Student: The target is ferrous iron transport protein A from Gammaproteobacteria, with this sequence: MLTLWDAPKGASVTITGLKQGLHQLVLNRLSEMGLDQGQTVLCLRRSPFNGPVVVAIADCVYSLEQQIASHIFIQPLS

The starting binder is an antibody Fv: VH: QVQLVESGAEVKKPGSSVKVSCKASGGTFSTYSYSWVRQAPGRGLEWMGRFTSVFDTANYAQNFPGRVTITADKSTSTVYMELRSLTSDDTAVYYCARATNAGILDVWGQGTMVTVSS VL: AIRMTQSPSTLSASVGDRVTITCRASQTIYYDLAWYQQKPGKAPKLLIYDASTLQSGVPSRFSGSGSGTEFTLTISSLQPDDFATYYCQQTLDTLLVTFGQGTRLEIK

Backbone model:
């Protein structure tokens, strides 16, 4: 399975699940952002030097650190 | 059932290039990424880069600046690694490996010996 | 890049021993660690992923533990077939993959 960290700029992906091991507070924040199974996410850009990936989720823009994006499983939208 | 079969051993002169192929069979090529990992005699594993089929993208290790190109032919389920400007330090076995579950290398090719000698 | 450091570099042990190999990461990698076994002349073989999950077909004498920055591979009762080199790999950063330098397990 691929993760959100693997998505290039311009990719649209669907969330397929979360990798185990994230702290409960992190899981709560992801749920508040709408990062639920089945949600479409657009990768807007990638920061250099392993910086955060910037994504659009339901008309909101978020900056996700590598350690978070690497625990979000995805599949390509099309 | 998944197999990765690499091209045969090569002997190369310094300054030349080598292109190794890796054919995937017994699975779905488009749902995986494929890494190239080399190992010099008596040395450890050194990741060179990867190709991600669904995004048609490649990512490279920093210690091969400008020398490595990884490509694929989806119609033949084949990944290629080309290493340019060879030196004797590039003598190694070159493995292709399939990545699953966020980068776990679960299937490996048999390895391709590349010998660079003057 | 996430640096992975294994210890010891070489380990000598006898058949039946309990053996422990350590892998340390330069930053937290959560549970995102794999272990590989490699015998001379062969490709590496996946043993463990997600720090503690055994790959199908791997004997139950192998186990993994740890999280964050420190991880261990344990062989509970060493067998002659376990003589090999072991590598850890972080699986957090799939765009810049890194391995530990390896631990060579020798039979005493």
């Amino acid at each position: 399975m691929l993760t959100l960290w693997d998505a290039p700029k311009g990719a649209s992906v669907t969330i397929t699940g979360l990798k185990q091991g994230l702290h409960q507070l992190v899981l709560n924040r992801l749920s508040e952002m709408g990062l639920d199974q089945g949600q479409t996410v657009l990768c807007l850009r990638r920061s250099p030097f392993n910086g955060p990936v910037v994504v659009a989720i339901a008309d909101c823009v978020y900056s996700l650190e590598q350690q978070i994006a690497s625990h979000i499983f995805i599949q390509p939208l099309s | 059932q998944v197999q990765l079969v690499e091209s045969g051993a090569e002997v190369k002169k310094p300054g030349s290039s080598v292109k190794v192929s890796c054919k995937a069979s017994g699975g779905t090529f488009s749902t995986y990424s494929y890494s190239w990992v080399r190992q010099a005699p008596g040395r450890g594993l050194e990741w060179m880069g990867r190709f991600t089929s669904v995004f048609d993208t490649a990512n490279y290790a920093q210690n091969f600046p400008g020398r490595v190109t990884i490509t694929a032919d989806k119609s033949t389920s084949t990944v290629y690694m080309e290493l340019r400007s060879l030196t004797s330090d590039d003598t190694a076995v070159y493995y292709c490996a399939r990545a699953t579950n966020a980068g776990i290398l679960d299937v490996w090719g048999q390895g391709t010996m590349v010998t660079v000698s003057s | 890049a996430i640096r992975m450091t294994q210890s010891p570099s070489t380990l000598s042990a006898s058949v039946g021993d309990r053996v422990t190999i350590t892998c340390r990461a330069s930053q937290t990698i959560y549970y995102d660690l794999a272990w590989y076994q490699q015998k001379p002349g062969k490709a590496p073989k996946l043993l463990i992923y997600d720090a503690s999950t055994l790959q199908s077909g791997v004997p139950s004498r192998f186990s993994g533990s740890g999280s964050g920055t420190e991880f261990t591979l344990t062989i509970s009762s060493l067998q002659p077939d376990d003589f090999a080199t072991y590598y850890c790999q972080q699986t957090l950063d799939t765009l810049l993959v890194t391995f530990g330098q390896g631990t060579r397990l020798e039979i005493k």

Where is the site?

Tutor: It spans the target's N-terminal stretch from M1 to V13, a loop around K19, N50, and residues from Q66 to P76. Numbering is sequential along each chain. All structures and outcomes here are computed, not measured, with each effect drawn from a comparison of predicted interfaces.

Student: The opening round makes heavy-chain T to V at position 52 and D to G at position 56. What happens?

Tutor: Predicted affinity holds steady, so the parent, meaning the best design so far, stays. Valine rests against target L2 as the similarly shaped threonine does, and position 56 has no stable target contact either way.

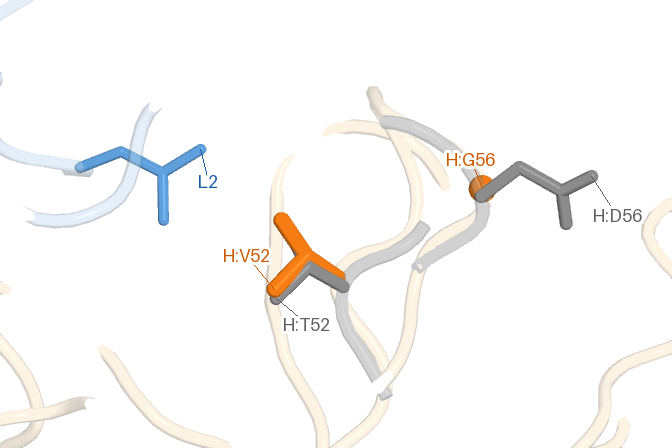
Heavy-chain T to V at position 52 and D to G at position 56, with target L2; old side chains are gray, new ones orange and target residues blue. Throughout, dashed lines are the polar contacts of just the one model drawn; the text follows the consensus of the predictions, so the two can differ.

Student: What about heavy-chain A to P at position 102 with light-chain L to S at position 92?

Tutor: Predicted affinity rises sharply, and this becomes the parent. Proline replaces alanine's backbone hydrogen bond to target M1 with packing against M1, L2, T3 and F73, while heavy-chain T100 now bonds to M1's backbone. Leucine's backbone bonds to target S70, and serine adds hydrogen bonds to Q66. The rigid ring plausibly suits that largely nonpolar patch, but either substitution could be responsible.

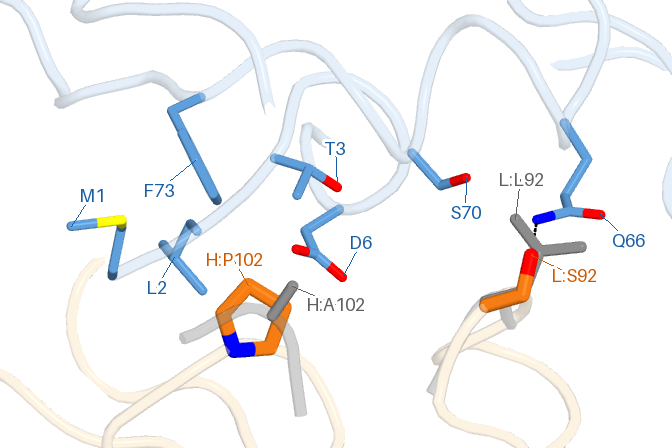
Heavy-chain A to P at position 102 and light-chain L to S at position 92, with target M1, L2, T3, Q66, S70 and F73.

Student: And light-chain D to N at position 93?

Tutor: It is expected to enhance affinity and is carried forward. Asparagine keeps the hydrogen bonds to target W5 and N50 and the contact with Q66, and adds packing against W5. A neutral amide may be easier than a charge to bury beside tryptophan.

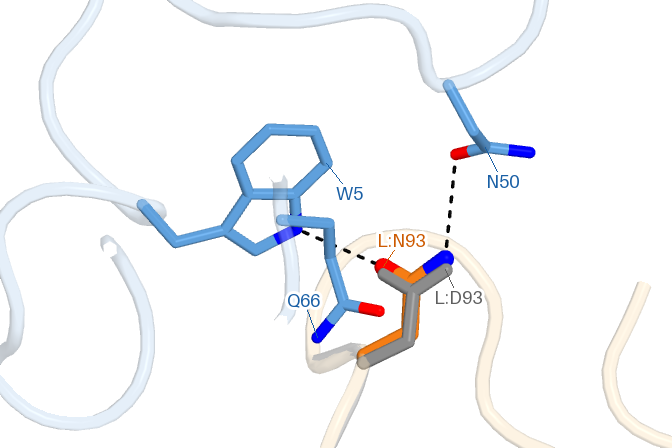
Light-chain D to N at position 93, with target W5, N50 and Q66.

Student: Light-chain T to Q at position 91?

Tutor: It scores level with the parent and is not kept. Both residues only graze target K19.

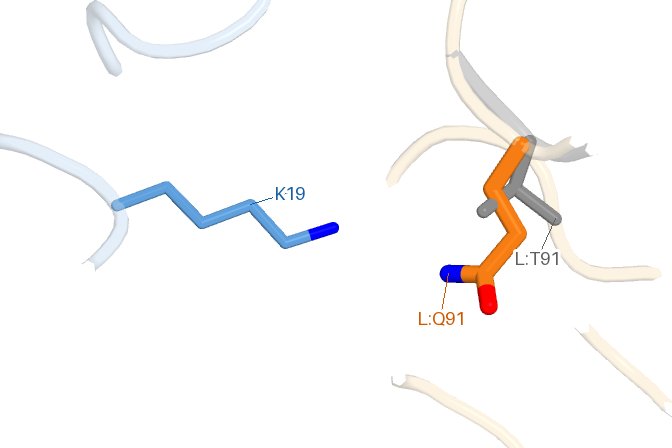
Light-chain T to Q at position 91, with target K19.

Student: How about heavy-chain F to W at position 55 with light-chain S to G at position 92?

Tutor: The pair is predicted to strengthen binding and becomes the parent. Tryptophan covers target L2, D6, A7, P8, A11, I74 and P76, as phenylalanine does, but loses V13. Glycine retains only the backbone bond to target Q66, while light-chain D32 gains a hydrogen bond to target H71. A broader ring may suit this mostly hydrophobic surface, though the contacts do not clearly explain the gain.

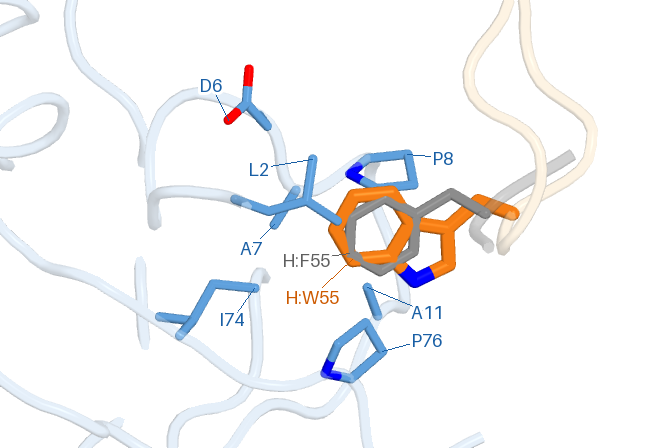
Heavy-chain F to W at position 55, with target L2, D6, A7, P8, A11, I74 and P76.

Student: Heavy-chain R to Y at position 50 and V to T at position 54?

Tutor: Predicted affinity falls steeply. Tyrosine gives up arginine's salt bridge and merely brushes target D6. Threonine keeps valine's contact with target P76 and adds L2, so the lost charge is the likelier cause.

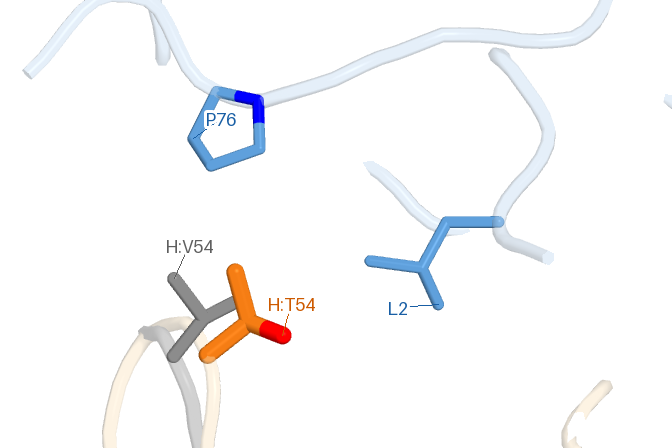
Heavy-chain V to T at position 54, with target L2 and P76.

Student: What of heavy-chain R to F at position 50 with light-chain L to Y at position 96?

Tutor: That round scores far below the parent. The bridge to target D6 disappears, tyrosine only skims target N50 where leucine packs, and heavy-chain P102 loses target M1, T3 and F73.

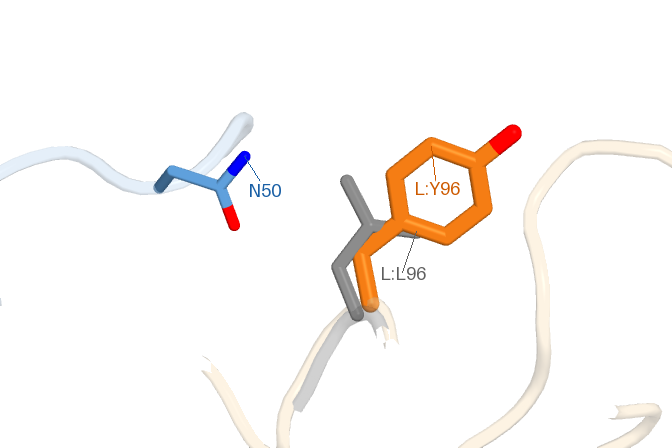
Light-chain L to Y at position 96, with target N50.

Student: Heavy-chain T to W at position 31 and T to V at position 100?

Tutor: They are expected to reduce affinity greatly. Position 31 trades a faint touch on target M1 for packing against P76, and valine loses the backbone bond to M1. Either substitution might shift the loop making that bond.

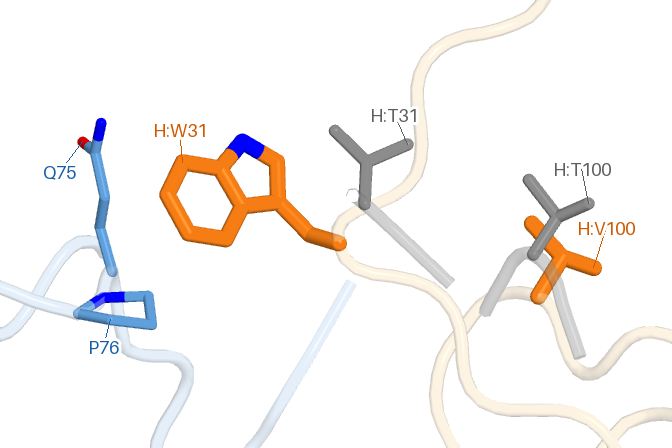
Heavy-chain T to W at position 31 and T to V at position 100, with target Q75 and P76.

Student: And heavy-chain R to W at position 50 alone?

Tutor: It is predicted to weaken binding severely. Tryptophan lies against target D6 but cannot pair with its charge, and heavy-chain P102 loses target T3 and F73. This round isolates position 50 and suggests that bulk cannot replace the salt bridge.

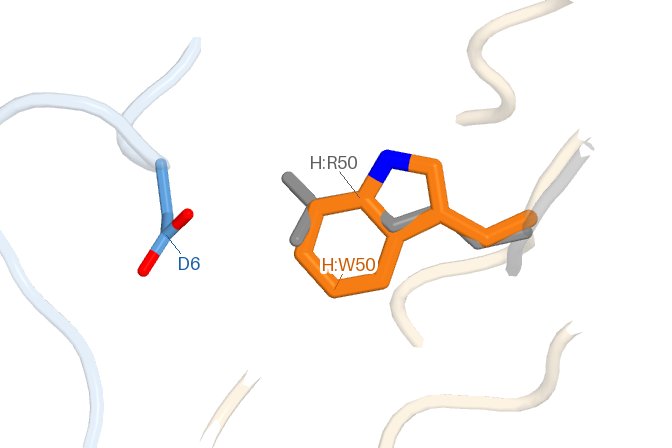
Heavy-chain R to W at position 50, with target D6.

Student: Heavy-chain V to A at position 54 with light-chain D to M at position 32?

Tutor: This scores far below the parent. The complex cannot be modelled reliably, so the new contacts are unknown. Methionine cannot reproduce aspartate's salt bridge to target K19, and alanine offers target P76 less surface, but these explanations are tentative.

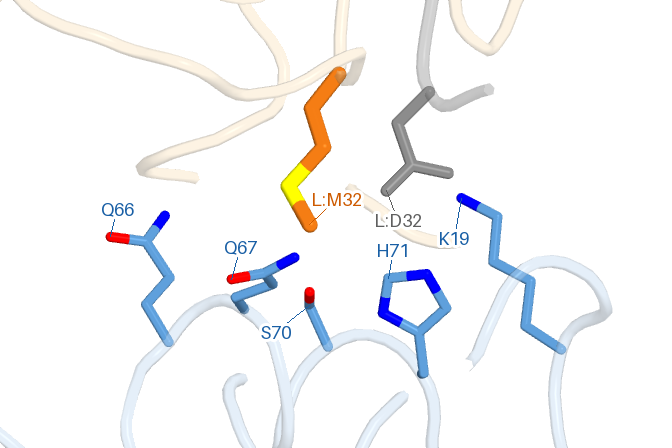
Light-chain D to M at position 32, with target K19, Q66, Q67, S70 and H71.

Student: What follows from heavy-chain P to V at position 102 with light-chain Y to L at position 30?

Tutor: Predicted affinity falls a long way. Valine gains a backbone bond to target M1 but misses F73. Tyrosine spans target L22, Q67 and H71, whereas leucine reaches only H71. Both losses of packing may contribute.

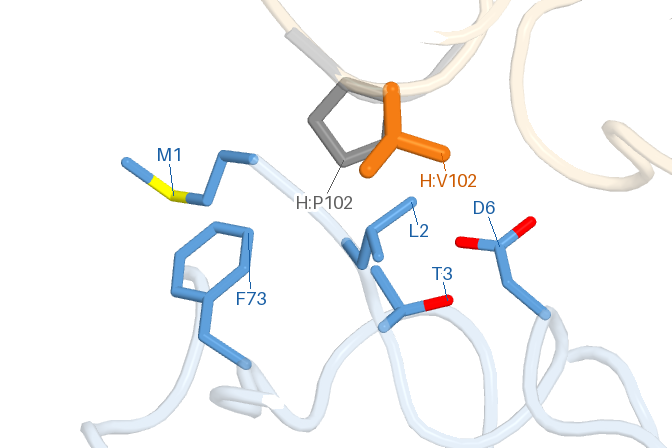
Heavy-chain P to V at position 102, with target M1, L2, T3, D6 and F73.

Student: Heavy-chain T to S at position 52 with light-chain Y to D at position 31?

Tutor: The pair is expected to reduce affinity. Serine, lacking threonine's methyl group, lets go of target L2, and aspartate loses tyrosine's contact with target G21. Both spots seem to prefer some nonpolar surface.

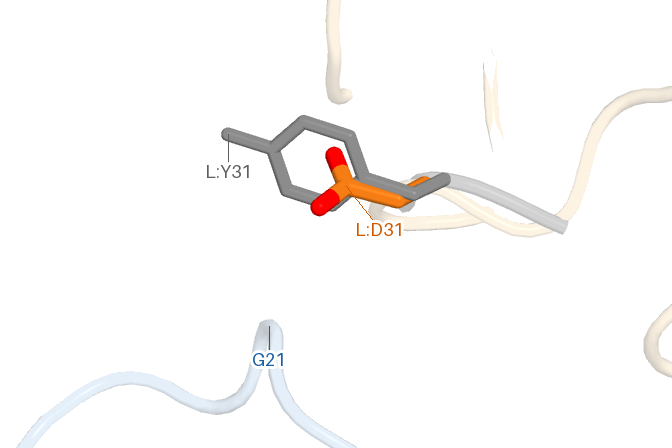
Light-chain Y to D at position 31, with target G21.

Student: Light-chain D to G at position 50?

Tutor: Predicted affinity falls sharply. Glycine removes a salt bridge to target K19, and light-chain D32 loses its bond to target H71. The aspartate may both pair with the lysine and steady nearby contacts.

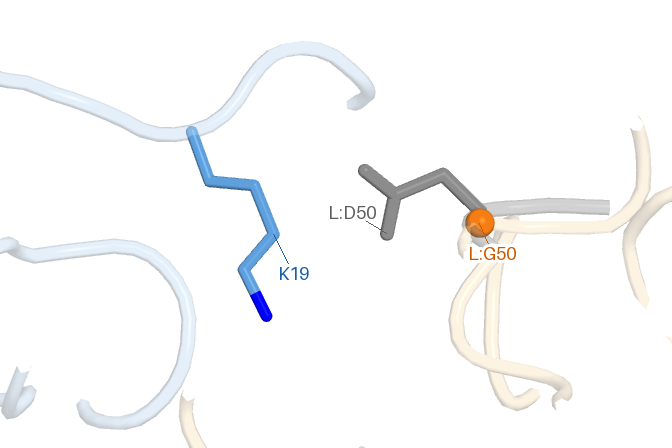
Light-chain D to G at position 50, with target K19.

Student: How about heavy-chain R to K at position 50 with light-chain D to E at position 32?

Tutor: Predicted affinity is about unchanged, so the parent stays. Lysine preserves the bridge to target D6. Glutamate still pairs with target K19, packs against K19 and H71, and hydrogen-bonds to S70 instead of H71. That may offset light-chain D50 losing its own bridge.

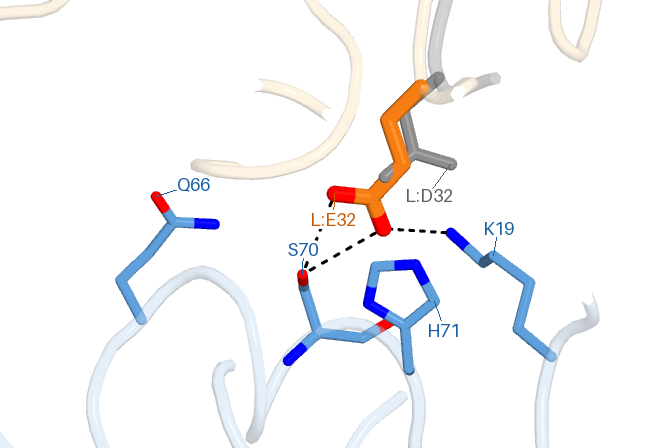
Light-chain D to E at position 32, with target K19, Q66, S70 and H71.

Student: Heavy-chain T to P at position 100 with light-chain G to I at position 92?

Tutor: Together they are predicted to weaken binding greatly. Proline keeps the backbone bond to target M1 and isoleucine adds contact with target S70, yet heavy-chain P102 loses target M1, T3 and F73. The cost may lie in displacing that residue.

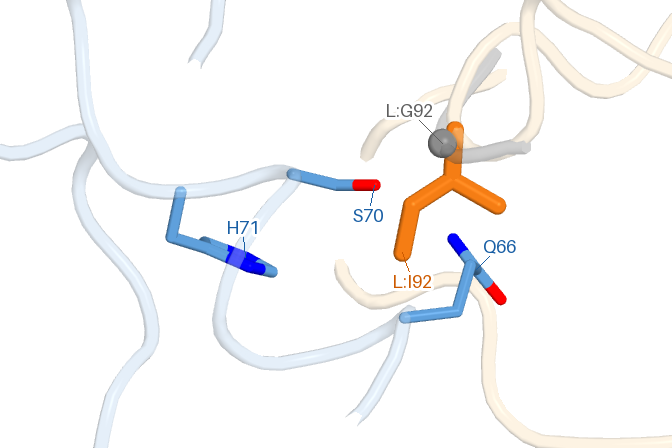
Light-chain G to I at position 92, with target Q66, S70 and H71.

Student: Heavy-chain T to R at position 52 with light-chain Y to P at position 30?

Tutor: The design scores far below the parent. Arginine swaps packing against target L2 for a bond to D6's backbone. Proline contacts target G21 and H71 but loses L22 and Q67. Heavy-chain T57 and P102 also shed contacts, suggesting a wider disturbance.

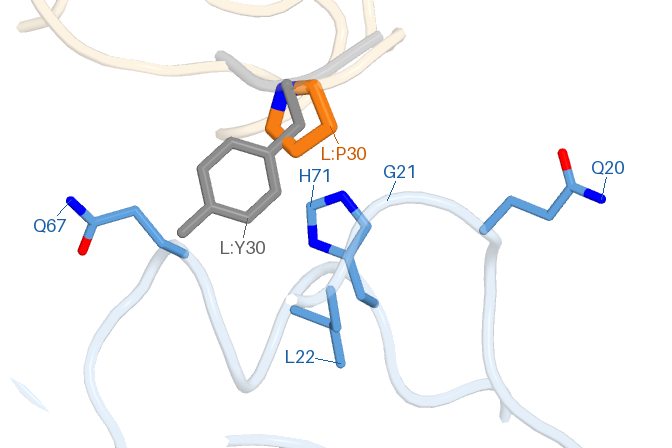
Light-chain Y to P at position 30, with target G21, L22, Q67 and H71.

Student: And heavy-chain T to Y at position 57 with light-chain Y to V at position 30?

Tutor: Predicted affinity falls. Position 57 meets target P8 either way, while valine keeps target H71 but loses L22 and Q67. The missing ring is a likely cause, although position 30 never changes alone.

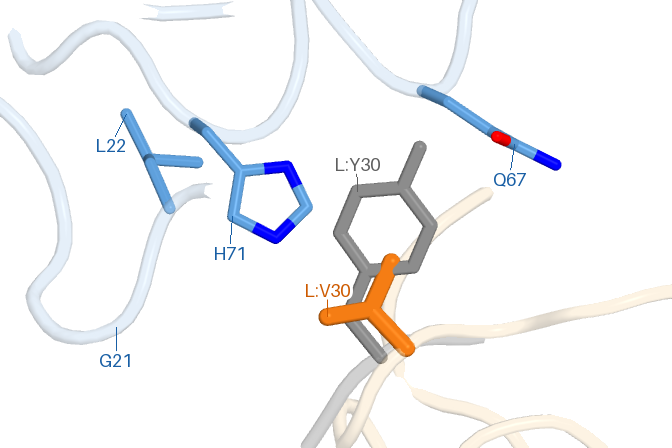
Light-chain Y to V at position 30, with target G21, L22, Q67 and H71.

Student: Which design is best overall?

Tutor: The parent from round five, which scores far above the start and has a confidently predicted interface. It carries heavy-chain W55 and P102 with light-chain G92 and N93: VH: QVQLVESGAEVKKPGSSVKVSCKASGGTFSTYSYSWVRQAPGRGLEWMGRFTSVWDTANYAQNFPGRVTITADKSTSTVYMELRSLTSDDTAVYYCARATNPGILDVWGQGTMVTVSS VL: AIRMTQSPSTLSASVGDRVTITCRASQTIYYDLAWYQQKPGKAPKLLIYDASTLQSGVPSRFSGSGSGTEFTLTISSLQPDDFATYYCQQTGNTLLVTFGQGTRLEIK

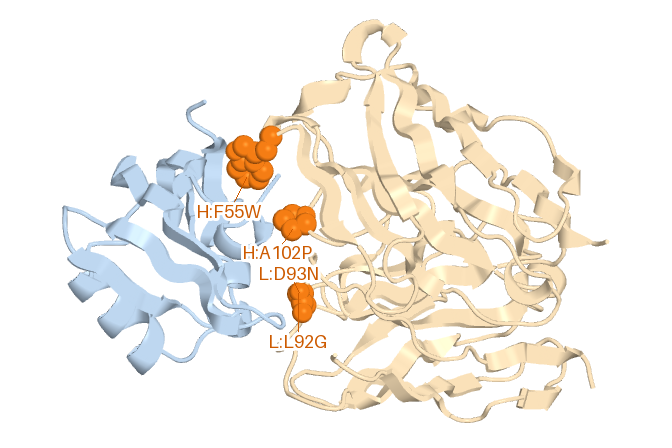
The final complex, with the target pale blue, the binder pale orange and side chains that differ from the start as orange spheres.

Student: So what does this target want from a binder?

Tutor: The predictions favor matched charges: arginine or lysine at heavy-chain 50 for target D6, and acids at light-chain 32 and 50 for target K19. For packing, they favor heavy-chain W55 on the hydrophobic patch, P102 against the target's N-terminus and F73, and threonine or valine at 52, along with light-chain Y30 and Y31. Light-chain 93 does better as a neutral amide, and 92 seems best small.

They argue against aromatics at heavy-chain 50, removing those acids, shrinking those tyrosines, or disturbing the loop holding heavy-chain T100 and P102. Preferences drawn only from paired substitutions remain the least certain.